The starting design is an antibody Fv set against a largely helical face of ArsR, an archaeal arsenical resistance operon repressor.

Target: MTQKSVSDLRIKILSALSDPTRLELLEYLSGGERCVCEILPAFQRSQSTISKHLNILYEADILERKIDGKRTVYRIKDPQVFDLIRTVDSLALKQISQLAEAGRILEKSLYNRS

Starting design: VH: EVQLVQSGAEVKKPGSSVKVSCKASGGSFSIDFYSWVRQAPGQGLEWMGVILPVLAKTNYAQKFQGRVTITADESTSTAYMELSSLRSEDTAVYYCARSSFLRHYFDSWGQGTLVTVSS VL: NFMLTQPHSVSESPGKTVTISCTRSSGSIVSIYVQWYQQRPGSAPTTVIYENNKRPSGVPDRFSGSIDSSSNSASLTISGLKTEDEADYYCQSDDYFKMIDVFGGGTKLTVL

Predicted complex (target, then binder):
């Protein structure tokens, strides 16, 4: 495995996750595999838009897909993708918690001055 | 390393409510998940719901939706579970359980609180 | 949502190996993490396996976990069975985005 190939894969995975619609698709698929027929009505987006997002997640190896007769079925390939999302959310929540604490201290200070 | 200590056993009449507390020590209370799991006599574990305290974000098992309320007090590092409209089948041991945001398991359990519902 | 199905009971002799299964009702076992908890009578549960096959500190290596996509199930295996292993065992999994947890029905392990 070359250094260039490893770097490309990391960027591809992170880029695939850097989108609100794709995160919503992952949330929808967390409950189990879905056919495109089930996905389309849940999102109120065009078929071409949803297909693009699903393909981005598939090409990043986050989803796998199979053709089942007339249907394309997607599923989460590896739950490790959720570990990555949990880690990002943890960093964000630590910031939120620190801001909430700072706000309580400031509020207490303002009350004491009034 | 997180220790969870629950409030004591309670005896309740049908139709009343119970509120069980779960005090955490030795962890990051606000950004961890706190679940409530009950166990009726001779039965298995039954998940009731969860809270993420920093956001006050909850989700409840469908069976308990409308009867259960889970809350948290960040200043005291205490989670609460209140179950209303009690029936005899609500007689159980009620556990609080903690999972860190990054782990996929309950790594700390409270000692359990027996709630007995009898007329 | 999905269910996790366990046998009601298993038994085996000391020193032998026992395997407890946990079958997912819908969706694939490979798309979730499975945890295993031990519960002795009158006590709160404790974790013996998390994330399919990892052991918390202090859990002996004779406890192991695995998953099998063909049977759509997870397994807890206890080798070198000891009398103190007699307990109830629960599998569990979660859905992070939906903030839900699912427990199996539990398996009573008897050590004869």
């Amino acid at each position: 495995m070359t250094q260039k190939s490893v770097s490309d894969l990391r960027i591809k995975i992170l880029s695939a996750l850097s989108d609100p619609t794709r995160l919503e698709l992952l949330e929808y698929l967390s409950g189990g595999e879905r056919c495109v027929c089930e996905i389309l009505p849940a999102f109120q987006r065009s078929q071409s838009t949803i297909s693009k997002h699903l393909n981005i997640l598939y090409e990043a190896d986050i989803l796998e897909r199979k053709i089942d007769g007339k249907r394309t079925v997607y599923r989460i390939k590896d739950p490790q993708v959720f570990d990555l999302i949990r880690t990002v959310d943890s960093l964000a929540l630590k910031q939120i918690s620190q801001l909430a604490e700072a706000g309580r201290i400031l509020e207490k200070s303002l009350y004491n001055r009034s | 390393e997180v220790q969870l200590v629950q409030s004591g056993a309670e005896v309740k009449k049908p139709g009343s409510s119970v509120k069980v507390s779960c005090k955490a020590s030795g962890g990051s209370f606000s950004i961890d998940f706190y679940s409530w799991v009950r166990q009726a006599p001779g039965q298995g574990l039954e998940w009731m719901g969860v809270i993420l305290p920093v956001l006050a974000k909850t989700n409840y098992a469908q069976k308990f939706q409308g009867r259960v309320t889970i809350t948290a007090d960040e200043s005291t590092s205490t989670a609460y579970m209140e179950l209303s409209s009690l029936r005899s089948e609500d007689t159980a041991v009620y556990y609080c359980a903690r999972s860190s945001f990054l782990r996929h398991y309950f790594d700390s359990w409270g000692q359990g609180t027996l709630v007995t519902v009898s007329s | 949502n999905f269910m996790l199905t366990q046998p009601h009971s298993v038994s085996e002799s000391p020193g032998k190996t026992v395997t407890i299964s946990c079958t997912r009702s819908s969706g694939s076992i490979v798309s979730i993490y499975v945890q295993w908890y031990q519960q002795r009578p009158g006590s709160a549960p404790t974790t013996v396996i998390y994330e399919n096959n990892k052991r918390p500190s202090g859990v002996p290596d004779r406890f192991s976990g695995s998953i099998d996509s063909s049977s759509n199930s997870a397994s807890l295996t206890i080798s070198g069975l000891k009398t103190e292993d007699e307990a109830d065992y629960y599998c569990q999994s979660d859905d992070y985005f939906k903030m839900i947890d699912v427990f199996g029905g539990g398996t009573k392990l008897t050590v004869l």

Binder residues carry a VH or VL label, and unlabelled residues belong to the target. Numbering runs sequentially along each chain. Every structure here is modelled, and every verdict on binding comes from computation rather than measurement.

VH I31, VH L52, VH V54 and VH L55 cover the helical stretch bearing L93, K94 and S97, while CDR-H3 lies along D83 to L93. CDR-L1 reaches R75, I76, P79 and D83. In CDR-L3, VL D94 forms a salt bridge with R86, VL Y96 meets R86 and D89, and VL F97 sits among L26, E27, F82 and I85. This design is the first lead, and each variant is built from the current lead and compared with it.

## Design 1

What happens when VL V30L and VL Y96D are combined?

Prediction: Computed binding goes down sharply. VL V30 only grazes the target, but VL Y96 rests against R86 and hydrogen-bonds to D89. The variant cannot be placed reliably. Swapping the ring for a negative charge near D89 may be costly, though the two mutations are not separated.

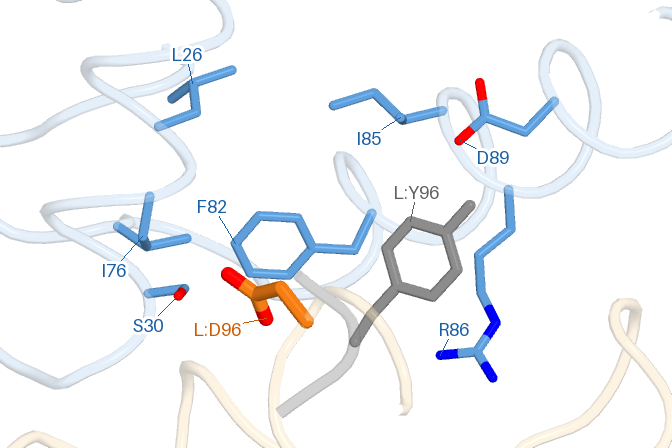
VL Y96D near R86 and D89, overlaid on the earlier pose, with the old side chain gray, the new one orange and target residues blue. Each close-up shows one of several predicted models, with close polar atoms joined by dashes; some don't hold up in repeat predictions, and the text doesn't count them.

## Design 2

How does VL F97L fare?

Prediction: Computed binding goes down. The phenylalanine occupies the mostly nonpolar patch of L26, E27, F82 and I85. The smaller leucine might fill it less well in this setting, but there is no dependable model to confirm that.

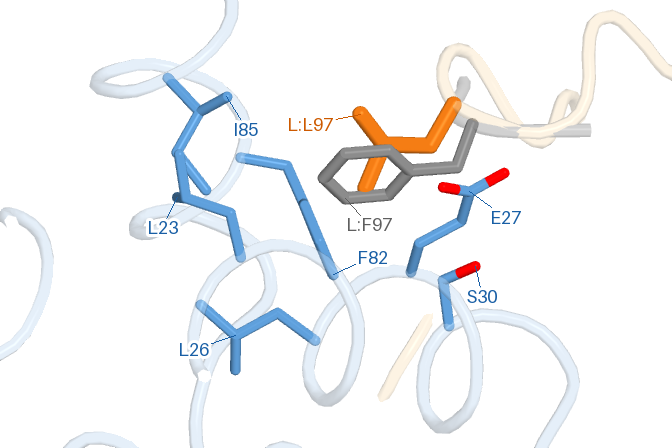
VL F97L beside L26, E27, F82 and I85.

## Design 3

What does VL Y96K do?

Prediction: It sends computed binding far down. No trustworthy pose emerges, but lysine plausibly gives up the ring's contact with R86 and D89 while bringing a positive charge toward the arginine.

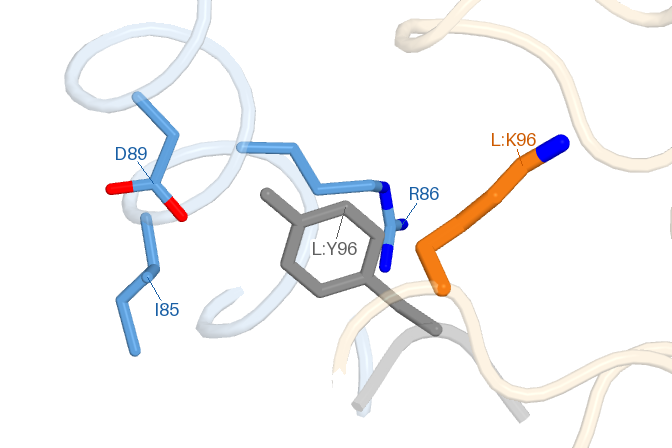
VL Y96K with I85, R86 and D89.

## Design 4

Does VH S100G, in CDR-H3, matter?

Prediction: Computed binding holds about level, and the lead stays. Serine and glycine both merely brush R86, so this side chain seems to contribute little. VL Y33 loses its packing against D83 at no evident cost.

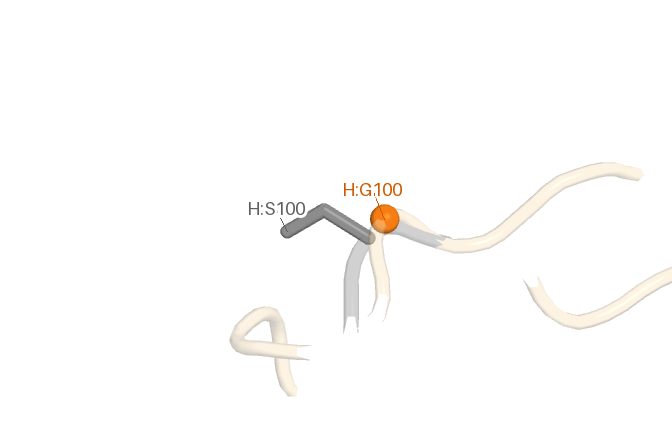
VH S100G, with no target residue close enough to draw.

## Design 5

What follows from VH R103S, in the same loop?

Prediction: Computed binding hardly moves, so the mutation is not kept. The arginine scarcely reaches R86, whereas the serine's backbone hydrogen-bonds to it. Elsewhere, VH H104 stops packing against R86, and VL E51 no longer sits near the like-charged D83. These shifts may cancel.

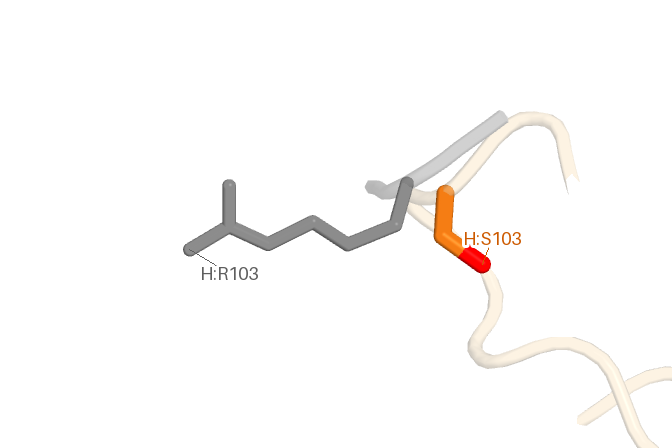
VH R103S, with no target residue within drawing range.

## Design 6

How do VH F101V and VL D95L act together?

Prediction: Computed binding goes up, making this the current lead. VH V101 retains the backbone hydrogen bond to R86 and contact with S90 and L93, without the ring's packing against R86 and D89. VL L95 rests on G31, where the aspartate hydrogen-bonded to S30. VH L55 now reaches I96 and VH L102 reaches S90, suggesting a closer fit along the helix. Neither mutation can be credited alone.

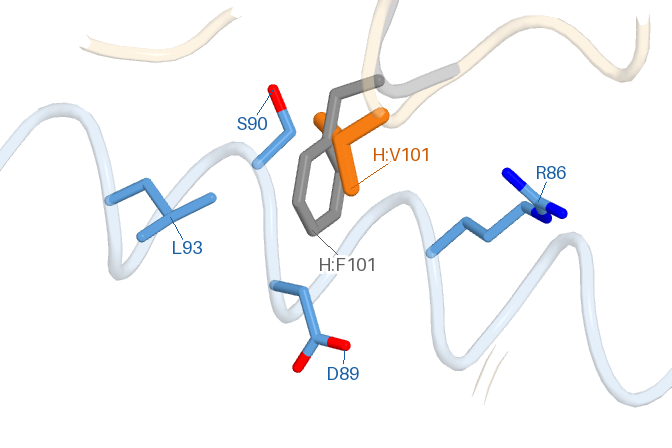
VH F101V facing R86, D89, S90 and L93.

## Design 7

What is the effect of VH V101W?

Prediction: Down goes computed binding, by a wide margin. Valine sits against S90 and L93, and tryptophan is probably too bulky there, although no reliable pose shows a clash.

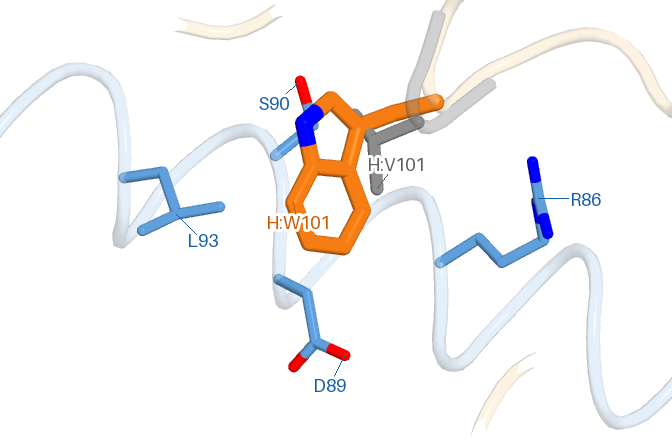
VH V101W near R86, D89, S90 and L93.

## Design 8

What about two tyrosines, VH I31Y and VH H104Y?

Prediction: Computed binding goes steeply down. VH Y31 abandons the isoleucine's contacts with L93 and K94 to hydrogen-bond with S97. VH Y104 keeps the histidine's partners, D83 and R86, adding hydrogen bonds and contact with F82. Lost nonpolar packing or extra bulk may outweigh the new bonds, but either mutation could be responsible.

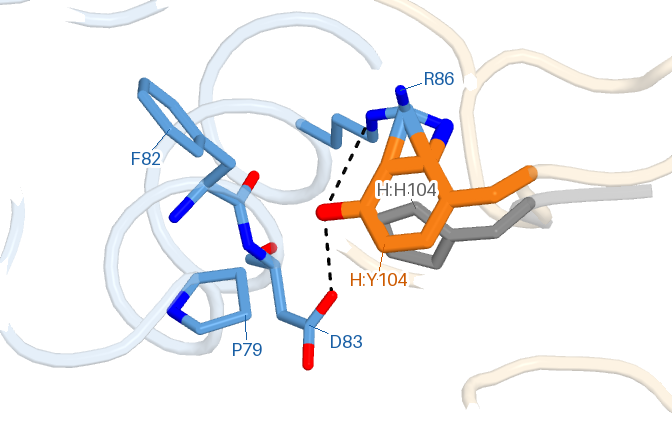
VH H104Y among P79, F82, D83 and R86.

## Design 9

Where do VH S100D and VH V101I take the design?

Prediction: Computed binding stays roughly where it is, as does the lead. The aspartate, like the serine, only skims R86. The isoleucine preserves the backbone bond to R86 and contact with S90, exchanging L93 for D89. A similar branched side chain appears acceptable.

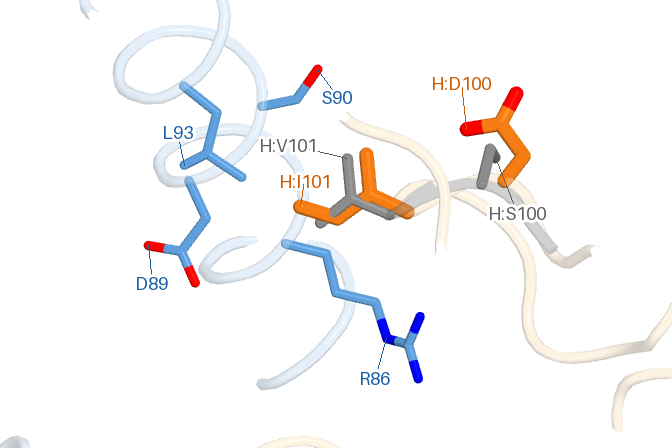
VH S100D and VH V101I with R86, D89, S90 and L93.

## Design 10

How does the interface respond to VH L102D?

Prediction: Computed binding goes down a long way. Leucine lies against T87 and S90. The variant has no convincing pose, but covering a charged group there would likely strip away its water without supplying an opposite charge.

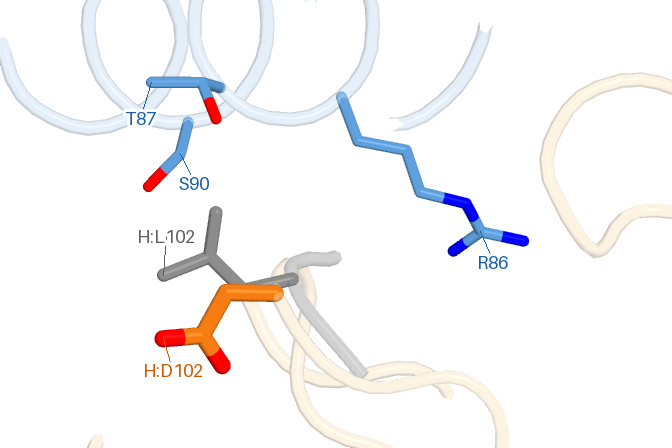
VH L102D overlaid on the earlier pose, near R86, T87 and S90.

## Design 11

What comes of VL S31T, in CDR-L1?

Prediction: Little changes in computed binding, and serine remains. Threonine loses the hydrogen bond to the I76 backbone, and VL L95 slips off G31, so neither contact looks essential.

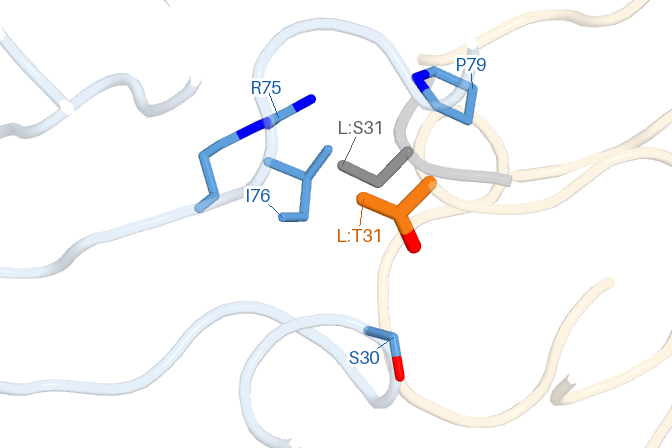
VL S31T beside S30, R75, I76 and P79.

## Design 12

What results from pairing VH I31V with VH L52F?

Prediction: The pair drives computed binding far down. Both original side chains touch L93, and VH I31 also meets K94. Shrinking one while enlarging the other may spoil their shared fit, though the variant's placement is too uncertain to tell.

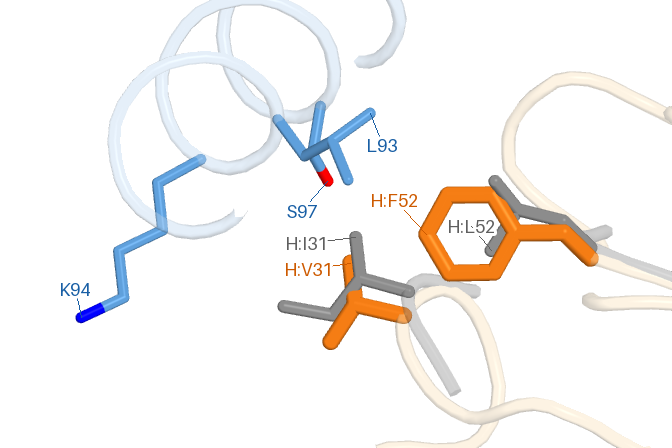
VH I31V and VH L52F around L93, K94 and S97.

## Design 13

What if VL F97R introduces a charge?

Prediction: Computed binding is about unchanged, and the lead stands. Of the ring's partners, arginine keeps only E27, and VL Y96 loses packing against D89. A new salt bridge between VH E74 and the target's R104 may compensate.

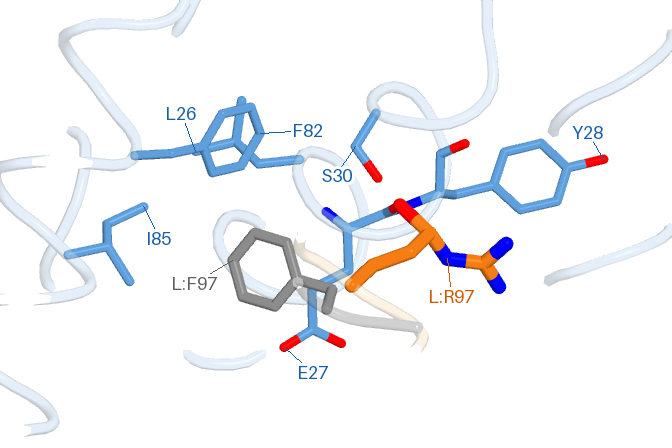
VL F97R near L26, E27, F82 and I85.

## Design 14

How does VL Y96W compare with the current lead?

Prediction: Its computed binding goes down. Tryptophan contacts F82 and I85 instead of R86 and D89, forfeiting the hydrogen bond to D89. VL S31, VL L95 and VL F97 also lose contacts, suggesting that the larger ring unsettles its neighbours.

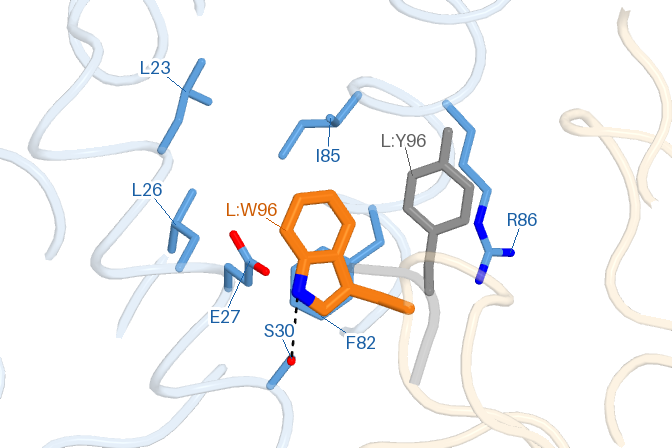
VL Y96W with F82, I85 and R86.

## Design 15

What do VH L102M and VL F97Y yield?

Prediction: Computed binding is essentially steady, and neither is adopted. Methionine still covers T87 and S90, and tyrosine still meets L26, E27, F82 and I85, consistent with both being conservative replacements.

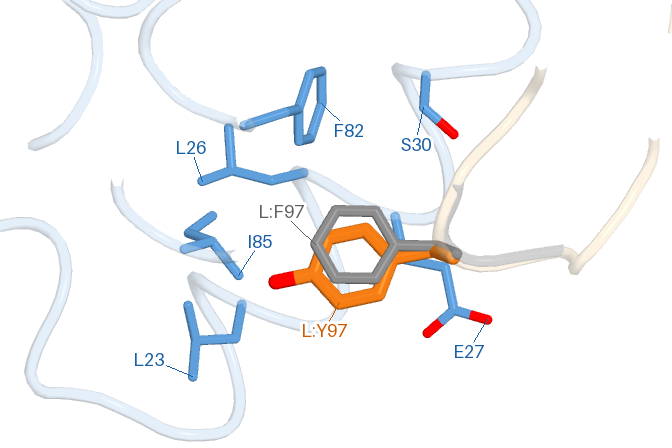
VL F97Y among L26, E27, F82 and I85.

## Design 16

Does VL K98N make a difference?

Prediction: Computed binding remains much the same, so lysine stays. In the current lead it lies near the positive R34. Asparagine removes that pairing but makes only glancing contact with E27 and S30, suggesting the repulsion is minor.

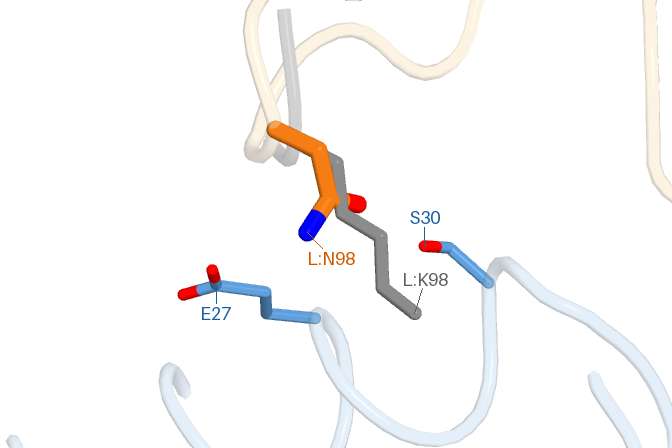
VL K98N next to E27 and S30.

## Design 17

What does VL F97L do in the current lead?

Prediction: Computed binding goes up, and the mutation is kept. Leucine retains the ring's contacts with L26, E27, F82 and I85, while VL S31 gains packing against I76 and VL K98 against E27. The same mutation fares worse in Design 2, so its effect appears to depend on VH F101V, VL D95L or both.

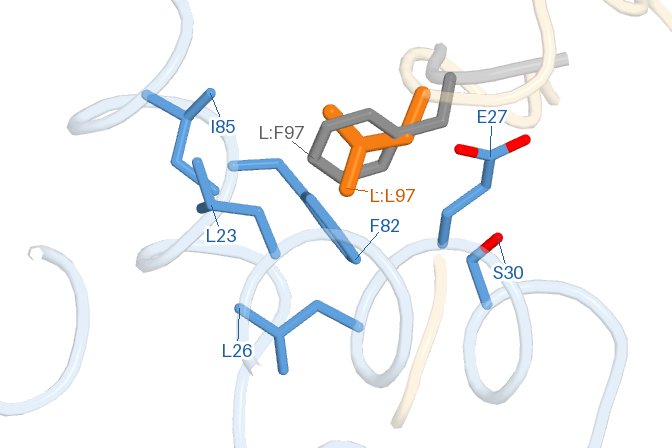
VL F97L against L26, E27, F82 and I85.

## What the predictions favor

Design 17 is the best overall, carrying VH F101V, VL D95L and VL F97L. Its computed binding is far above the start's, and its interface is modelled with moderate confidence.

Final design: VH: EVQLVQSGAEVKKPGSSVKVSCKASGGSFSIDFYSWVRQAPGQGLEWMGVILPVLAKTNYAQKFQGRVTITADESTSTAYMELSSLRSEDTAVYYCARSSVLRHYFDSWGQGTLVTVSS VL: NFMLTQPHSVSESPGKTVTISCTRSSGSIVSIYVQWYQQRPGSAPTTVIYENNKRPSGVPDRFSGSIDSSSNSASLTISGLKTEDEADYYCQSDLYLKMIDVFGGGTKLTVL

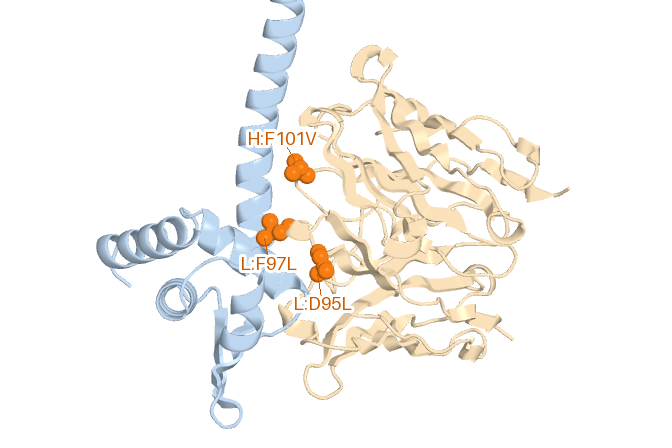
The final complex, with the target pale blue, the binder pale orange and side chains that differ from the start as orange spheres.

Along the helix from R86 to S97, the predictions favor nonpolar side chains of modest size. VH I31, VH L52 and VH L55 gather around L93, valine or isoleucine suits VH 101, and leucine or methionine suits VH 102. R86 is a hub, meeting the VH 101 backbone, VH H104, VL D94 and VL Y96. Tyrosine is preferred at VL 96 over every replacement tried, probably because it both packs against R86 and hydrogen-bonds to D89.

The patch around L26, F82 and I85 is more permissive, with leucine favored at VL 97 only alongside the other retained mutations. VH 100, VH 103, VL 31 and VL 98 tolerate the changes tried without benefit. The predictions argue against charge or extra bulk at VL 96, tryptophan at VH 101, aspartate at VH 102, and the pairings of VH I31Y with VH H104Y and VH I31V with VH L52F.